The target was carbon monoxide dehydrogenase subunit G from Actinomycetes, or possibly one domain of it: MVQVQRTISVQRPVPAVVHYLRDFAQTEHWDPGTLSCVRLDEGPVQVGSRWRNVSRFRGKETELIYELVRSEPERLVFVGKNKTATSTDDLSFSSSPDGGVITYRATIVFHGLAKLAGPFLKREFEKLGDAVVEAMPKALGDIPA

The starting design was a 63-residue helical minibinder: DNDNEEEIEELEAVIEIFEEALEEAEEEYRQNPNSEELKDPMEFLIAVIDVMEEQKQELIEAQ

Modelled complex:
């Protein structure tokens, strides 16, 4: 199991930030590791909405199917799965005088033999978290105030 | 070298396990080369072995 947490300050109102991030397809703009993230169902984004996410890691491609499992005014939770891993992306939001603060908690649980990799992947996932901290405020800077 | 030897040995042991799993997956893939079910696990193993080899080399060089 690998856990990474980051706190990200943004200069946009929390409701606008939550609305933007509820659509997991936006990872193409705020997650440098994501190559593509395509919605699998139709209609408004809601709990149960799913996306096919293709990411690159160390030159290799990885696909996870993500589902929005919790959507509240100040909380979003996505669960992504494939044969190798389950990723839980838990985002908490709070208002600040200048906009908002996002607490991003990623938990990756590896399955089978892949469990042996967890202790050695922490540093790589910390680097991915740092890349998100840099990219997410920039992507959010383009949304309506 | 004593401060890194245990970690290097742990890395070598896990790398060997993953290399064996990769060989098995590659053999199955050769029998079913269009299988998407086999591609993702193979690519995961290749990526993770690459990470662990780099970490092992760093520990060797720090001795």
């Amino acid at each position: 199991m690998v856990q990474v947490q980051r706190t990200i300050s943004v200069q946009r109102p929390v409701p606008a930030v939550v609305h933007y991030l509820r659509d997991f397809a936006q990872t193409e703009h705020w997650d440098p590791g994501t190559l593509s993230c395509v919605r699998l169902d139709e209609g408004p984004v809601q709990v149960g909405s799913r996306w096919r996410n293709v990411s690159r890691f160390r030159g290799k491609e990885t696909e996870l199917i993500y589902e929005l499992v919790r959507s509240e005014p100040e909380r979003l939770v996505f669960v992504g799965k494939n044969k190798t891993a389950t990723s839980t992306d838990d985002l908490s939001f709070s208002s600040s005088p200048d906009g908002g603060v996002i607490t991003y908690r990623a938990t990756i649980v590896f399955h089978g033999l892949a469990k042996l990799a967890g202790p050695f992947l922490k540093r790589e996932f910390e680097k991915l978290g740092d890349a998100v901290v840099e990219a997410m405020p920039k992507a959010l800077g383009d949304i309506p105030a | 070298d004593n401060d890194n030897e245990e970690e290097i040995e742990e890395l070598e042991a896990v790398i060997e396990i993953f290399e064996e799993a990769l060989e098995e997956a590659e053999e199955e893939y050769r029998q079913n080369p269009n299988s998407e079910e086999l591609k993702d696990p193979m690519e995961f193993l290749i990526a993770v072995i690459d990470v662990m080899e780099e970490q092992k080399q760093e520990l060797i060089e720090a001795q």

The site had a hydrophobic helical face, formed by the target's Leu113, Leu116, Ala117, Phe120 and Leu121. Beside it lay strand residues such as Phe57 and Phe110, and charged groups including Arg58, Lys60, Glu63, Lys83 and Arg123. The binder's first helix rested on the hydrophobic face, while its second also reached the strands and loops.

All structures and binding changes here came from computational prediction, and none was measured. Each step swapped residues in the parent, the best design up to that point.

## Step 1: Positions 18, 37 and 43

The binder received Phe18Met, Glu37Lys and Glu43Arg. Phe18 had packed against the target's Leu113, Leu116 and Ala117, Glu37 had formed a salt bridge with its Lys83, and Glu43 had rested on its Lys60. For this variant, the predicted strength of binding shrank. No reliable pose emerged, though placing positive charges beside two target lysines may have caused repulsion.

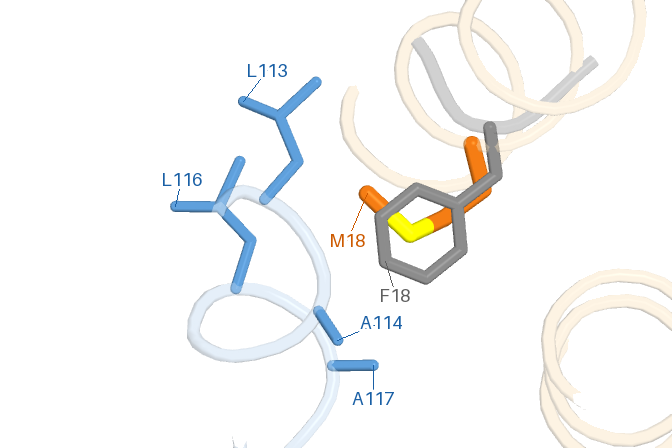
Phe18Met beside target Leu113, Ala114, Leu116 and Ala117, with the old side chain gray, the new one orange and the target's residues blue. Each close-up shows one of several predicted models, with close polar atoms joined by dashes; the text follows the consensus of the predictions, so the two can differ.

## Step 2: Positions 17, 21 and 43

Next came Ile17Met, Ala21Trp and Glu43Gln. Ile17 had lain against the target's Leu113 and Leu116, Ala21 had grazed Leu113, and Glu43 had contacted Lys60. Carrying these swaps, the modelled complex appeared less stable than the parent. Its geometry was uncertain, but tryptophan may have been too bulky for an alanine's place.

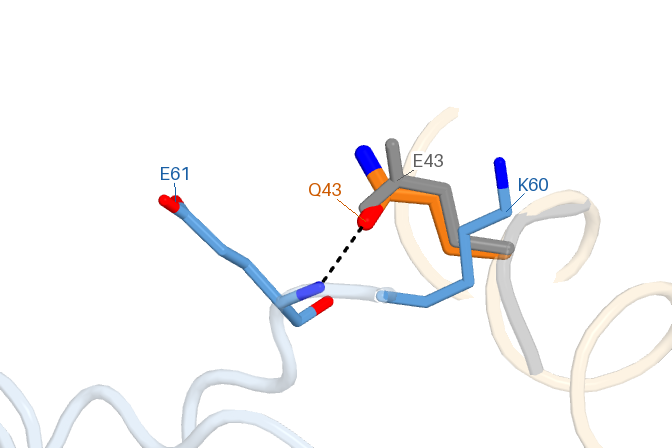
Glu43Gln near target Lys60 and Glu61.

## Step 3: Position 11

Leu11Trp replaced a first-helix leucine that packed against the target's Phe120. Predicted affinity diminished relative to the parent. The variant could not be placed with confidence; perhaps the rigid indole fitted less readily than leucine.

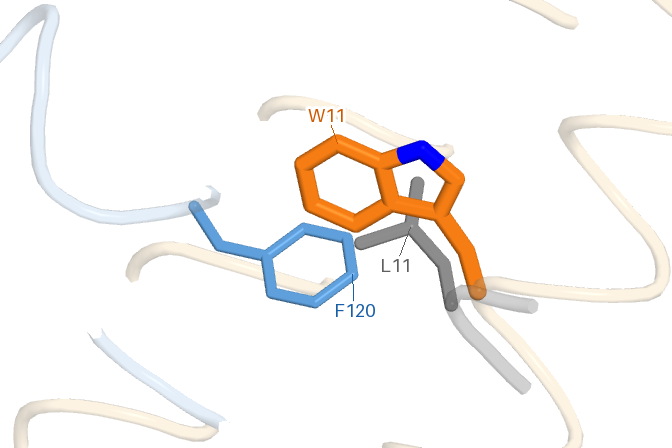
Leu11Trp beside target Phe120.

## Step 4: Positions 21, 40 and 58

This step combined Ala21Phe, Asp40Lys and Glu58Asp. Ala21 had brushed the target's Leu113, Asp40 had skimmed its Glu61 and Glu63, and the binder's Glu58 had paired with target Arg123. Binding was predicted to worsen sharply. The pose was unresolved, leaving crowding at position 21 and a shorter reach toward Arg123 as possible causes.

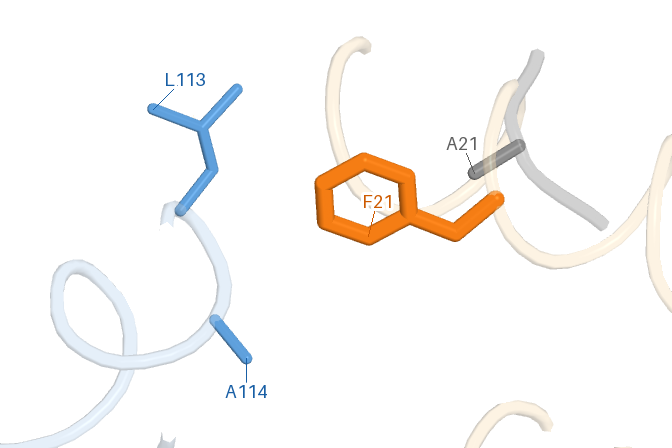
Ala21Phe near target Leu113 and Ala114.

## Step 5: Positions 21, 40 and 44

The swaps were Ala21Leu, Asp40Glu and Phe44Tyr. Ala21 and Asp40 had made only glancing contacts, whereas Phe44 had nestled among the target's Thr84, Phe110 and Ala114. The computed strength of binding fell steeply, and no dependable pose was found. Tyrosine's hydroxyl may have lacked a partner in that largely nonpolar pocket, although the other swaps could have contributed.

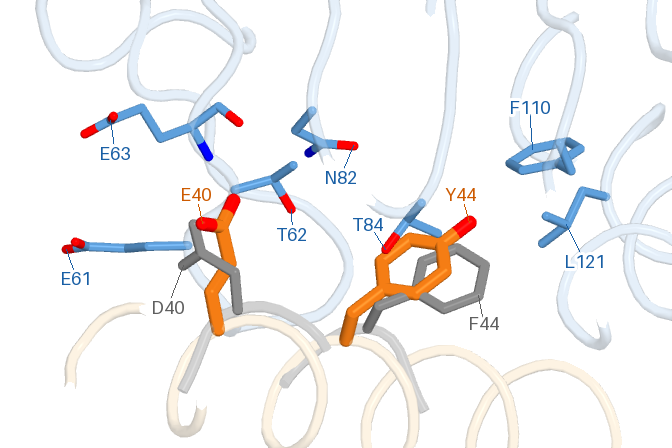
Phe44Tyr and Asp40Glu laid onto the parent's pose, near target Glu61, Glu63, Thr84 and Phe110.

## Step 6: Positions 40 and 52

Asp40Asn was paired with Met52Ile. Asp40 had sat at the edge of the target's Glu61 and Glu63, and Met52 had packed against its Phe120. With both swaps, the modelled complex appeared more stable, and this became the parent.

Asn40 lightly touched the target's Glu61, Thr62, Glu63 and Asn82, while Ile52 stayed on Phe120. The binder's Phe44 gained contact with Ala117 and Leu121, although Ile17 loosened from Leu116 and Phe18 from Leu113. Removing a negative charge beside target glutamates plausibly helped, as might the more compact isoleucine, but neither swap was tested alone.

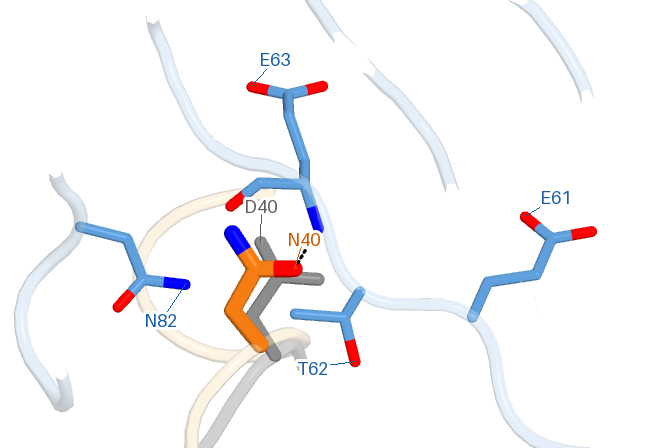
Asp40Asn near target Glu61, Thr62, Glu63 and Asn82.

## Step 7: Positions 44 and 58

Phe44Tyr was tried with Glu58Leu. Phe44 had filled the pocket lined by the target's Thr84, Phe110, Ala114, Ala117 and Leu121, and the binder's Glu58 had bridged to Arg123. Predicted affinity dropped far below the parent's. No trustworthy pose remained, but leucine could not form that salt bridge, and the hydroxyl may again have been unwelcome.

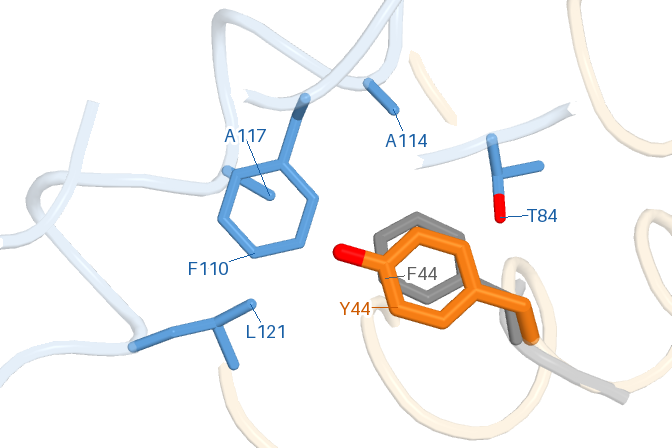
Phe44Tyr among target Thr84, Phe110, Ala114, Ala117 and Leu121.

## Step 8: Positions 43 and 51

Glu43Ile and Val51Ala came together. Glu43 had rested on the target's Lys60 and hydrogen-bonded to its Glu61 backbone, while Val51 had packed against its Arg58, Leu121 and Glu124. Binding was expected to worsen greatly, and the placement was uncertain. Isoleucine has no side-chain hydrogen-bonding group, and alanine probably left a gap.

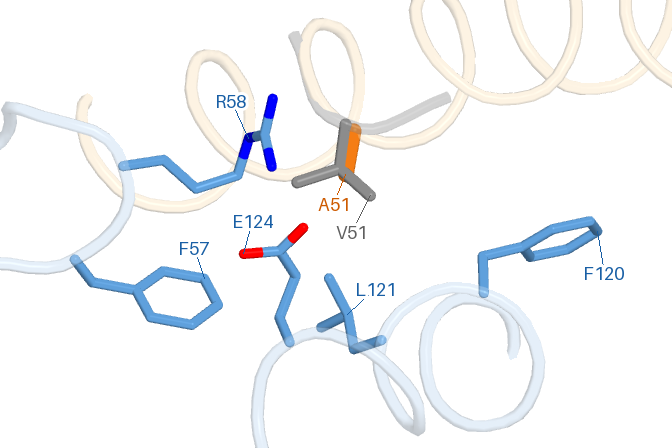
Val51Ala near target Phe57, Arg58, Leu121 and Glu124.

## Step 9: Positions 11, 17 and 37

This variant carried Leu11Glu, Ile17Val and Glu37Tyr. Leu11 had touched the target's Phe120, Ile17 had grazed Leu113 and Leu116, and Glu37 had packed and paired with Lys83. The predicted strength of binding declined.

Glu11 still met Phe120, Val17 and the binder's Phe18 both packed on Leu113, and Tyr37 lay against Lys83 without a salt bridge. A charge beside the aromatic ring, or the lost ion pair, may have outweighed the added packing.

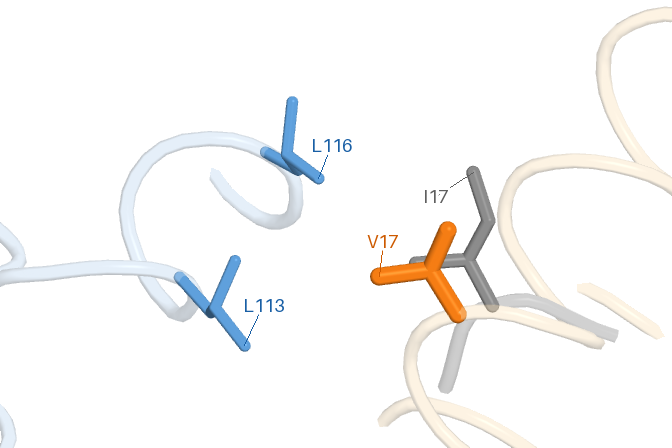
Ile17Val beside target Leu113 and Leu116.

## Step 10: Position 55

Gln55Arg replaced a second-helix glutamine that hydrogen-bonded to the backbone of the target's Phe120. The modelled complex appeared less stable than the parent. Arg55 found no lasting target contact, so the lost hydrogen bond was the likely cost, perhaps with repulsion from the target's nearby Arg123.

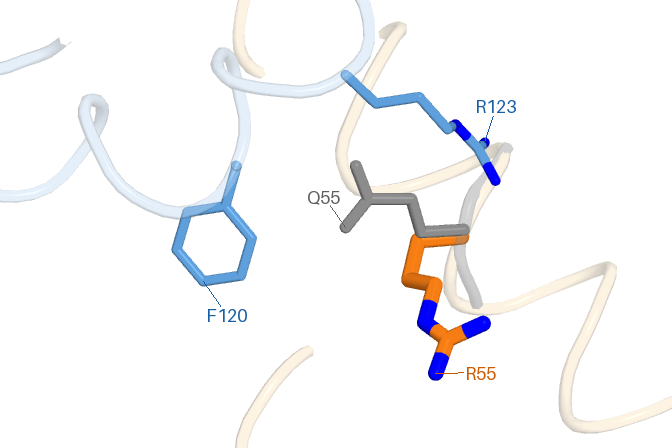
Gln55Arg near target Phe120 and Arg123.

## Step 11: Positions 24, 37 and 43

The swaps were Glu24Lys, Glu37Asp and Glu43Gln. Glu24 had made no persistent target contact, Glu37 had paired with the target's Lys83, and Glu43 had touched its Lys60 and bonded to its Glu61 backbone. Predicted affinity improved, and all three swaps were carried forward.

Lys24 stayed clear of the target. Asp37 and Gln43 still packed against their lysines, but the salt bridge and hydrogen bond were absent, so the contacts did not explain the gain. Reducing the very acidic binder's negative charge may have helped near the target's glutamates.

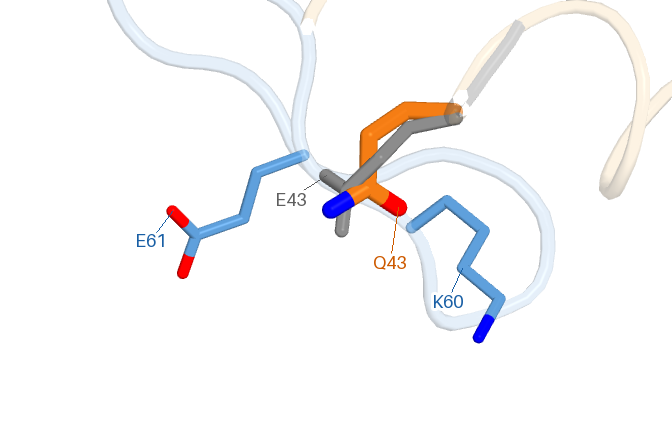
Glu43Gln beside target Lys60 and Glu61.

## Step 12: Positions 46, 51 and 54

Ile46Asp, Val51Phe and Glu54Arg altered the second helix. Ile46 had rested on the target's Lys60, and Val51 on its Arg58, Leu121 and Glu124. Glu54 had paired with Arg58 while lying close to the like-charged Glu124. Binding was predicted to worsen severely, with no credible pose. Phenylalanine may have overfilled the valine's space, and arginine would have set a positive charge against the target's Arg58.

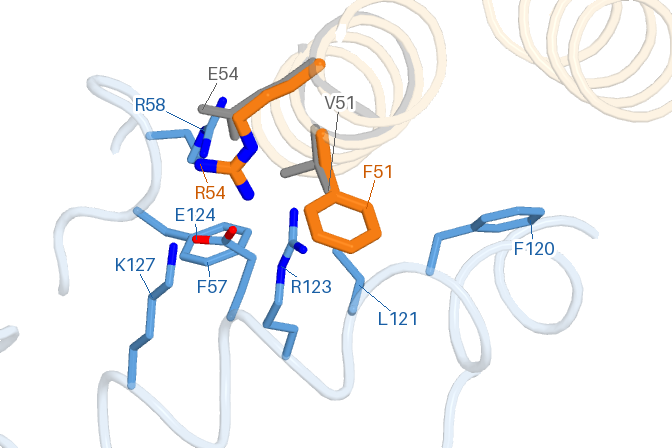
Val51Phe and Glu54Arg laid onto the parent's pose, near target Phe57, Arg58, Leu121 and Glu124.

## Step 13: Positions 18, 44 and 54

Phe18His, Phe44Gln and Glu54Tyr were combined. Phe18 had covered the target's Leu116 and Ala117, Phe44 had occupied the pocket beside Phe110, and Glu54 had bridged to Arg58. The computed strength of binding shrank dramatically. The arrangement was uncertain, but making both phenylalanine sites more polar while removing an ion pair probably cost too much.

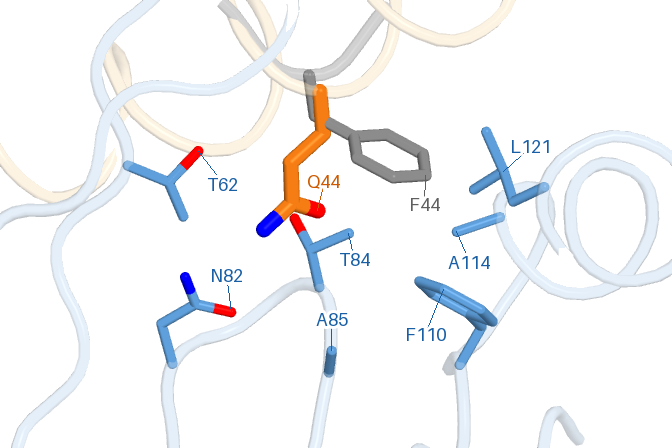
Phe44Gln laid onto the parent's pose, among target Thr84, Phe110, Ala114 and Leu121.

## Step 14: Positions 21, 48 and 50

Here the binder received Ala21Leu, Val48Gln and Asp50Phe. Ala21 had skimmed the target's Leu113, Val48 had packed against Ala117 and Leu121, and Asp50 had formed a salt bridge with Arg58. The modelled complex appeared far less stable than the parent and had no well-defined pose. A polar amide on the hydrophobic face, the missing acid and crowding at position 21 were all plausible causes.

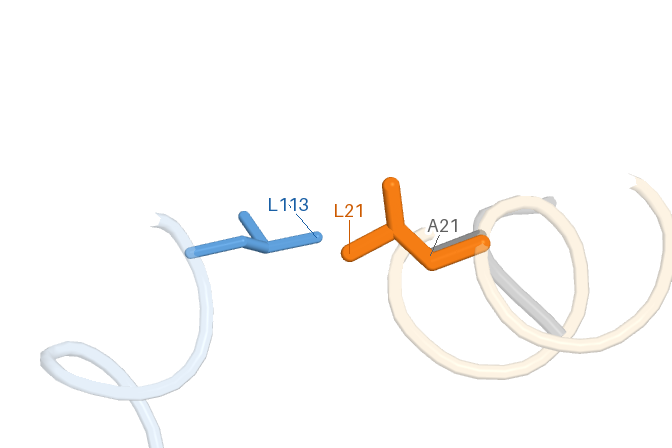
Ala21Leu laid onto the parent's pose, beside target Leu113.

## Step 15: Position 55

Gln55Arg was tried in the newer parent, whose Gln55 still bonded to the backbone of the target's Phe120. Predicted affinity diminished. Arg55 again held no stable contact, strengthening the inference that glutamine's hydrogen bond mattered.

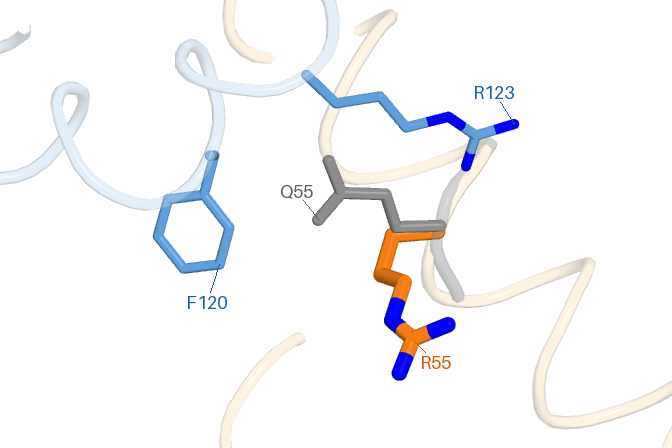
Gln55Arg with target Phe120 and Arg123.

## Step 16: Positions 40, 44 and 48

This step joined Asn40Asp, Phe44Val and Val48Leu. Asn40 had by now formed a hydrogen bond to the backbone of the target's Glu63, Phe44 had filled its pocket, and Val48 had lain on target Ala117 and Leu121. Binding was expected to worsen markedly, and no pose was convincing. Valine probably underfilled the pocket, with leucine unable to compensate, while aspartate restored a negative charge beside Glu63.

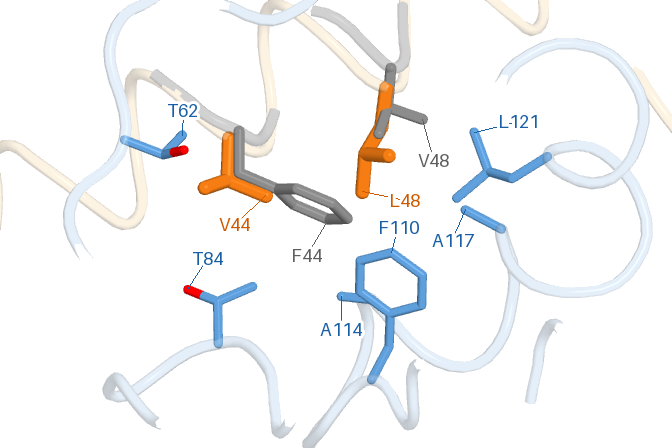
Phe44Val and Val48Leu near target Thr84, Phe110, Ala114, Ala117 and Leu121.

## Step 17: Position 36

Glu36Val replaced a second-helix glutamate lying close to the target's Glu63. The predicted strength of binding grew, and the variant became the parent. Val36 packed against Glu63, as did the binder's Asn40. This lone swap probably relieved repulsion between the acids and let a nonpolar side chain settle against the carbon portion of the target's glutamate.

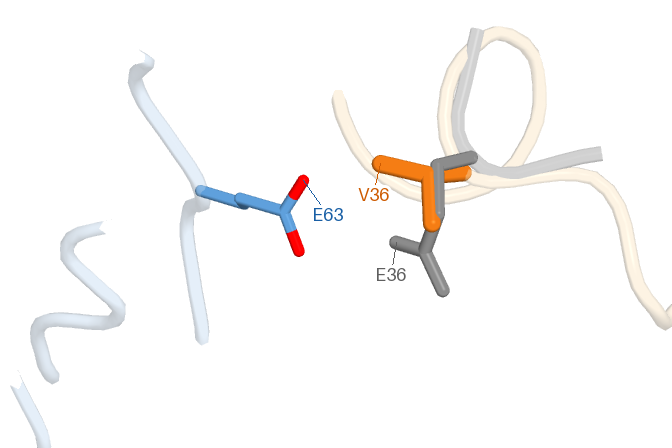
Glu36Val beside target Glu63.

## Step 18: Position 18

Phe18Met was tested alone, replacing a ring that in this parent touched the target's Leu113, Leu116 and Ala117. The modelled complex appeared less stable. Met18 kept Leu116 and Ala117 but missed Leu113, and the binder's Ala47 lost contact with target Arg58. The narrower side chain apparently covered the hydrophobic patch less well.

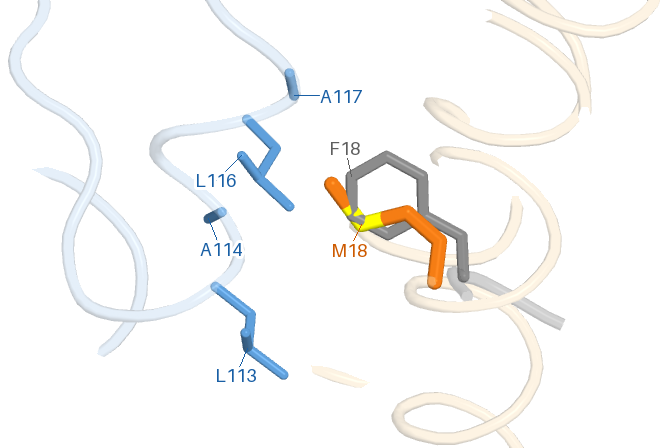
Phe18Met near target Leu113, Ala114, Leu116 and Ala117.

## Step 19: Positions 18 and 25

Phe18His was paired with Ala25Asn. Phe18 had spanned the target's Leu113, Leu116 and Ala117, while Ala25 had made no regular target contact. Predicted affinity fell far below the parent's. His18 reached only Leu116, and Asn25 remained out of contact. The smaller, more polar ring probably suited the patch poorly, though asparagine may also have weakened the binder's helix.

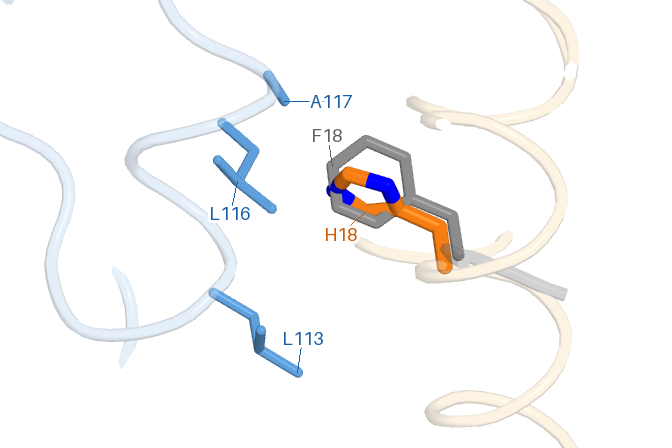
Phe18His beside target Leu113, Leu116 and Ala117.

## What the predictions favored

The best design came from step 17 and carried Glu24Lys, Glu36Val, Glu37Asp, Asp40Asn, Glu43Gln and Met52Ile. It had a confidently modelled interface and was predicted to bind far better than the start.

Its sequence was: DNDNEEEIEELEAVIEIFEEALEKAEEEYRQNPNSVDLKNPMQFLIAVIDVIEEQKQELIEAQ

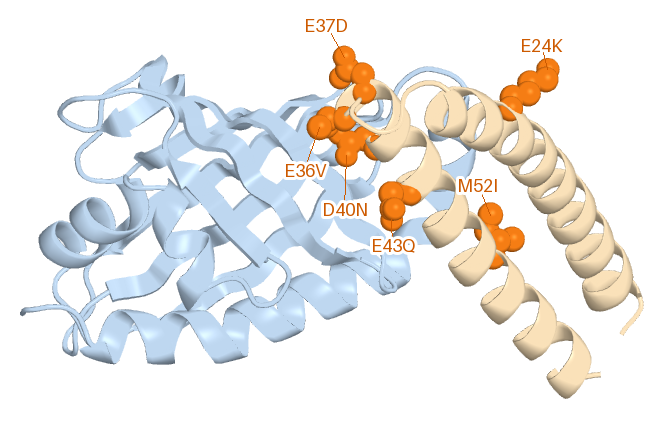
The whole final complex, with the target pale blue, the binder pale orange and side chains that differ from the start as orange spheres.

The predictions favored a closely fitted hydrophobic center. The binder's Phe18 spanned the target's Leu113, Leu116 and Ala117, and its Phe44 filled the pocket beside Phe110. Binder Val48 and Val51 met target Leu121, while Leu11, Val14 and Ile52 gathered around Phe120. Every variant that changed Phe44, Val48 or Val51, or enlarged Ala21, fared worse, though always in combination with other swaps.

Around that center, the favored binder kept acids at Asp50 and Glu54 for the target's Arg58, and at Glu58 for its Arg123. Neutral amides at Asn40, Gln43 and Gln55 hydrogen-bonded to the target backbone in the final model, and uncharged residues at binder positions 36 and 40 suited the region around the target's Glu63.

The predictions argued against crowding the binder's small residues, shrinking its phenylalanines or making them polar, giving up the Gln55 hydrogen bond, and placing acids close to the target's Glu63.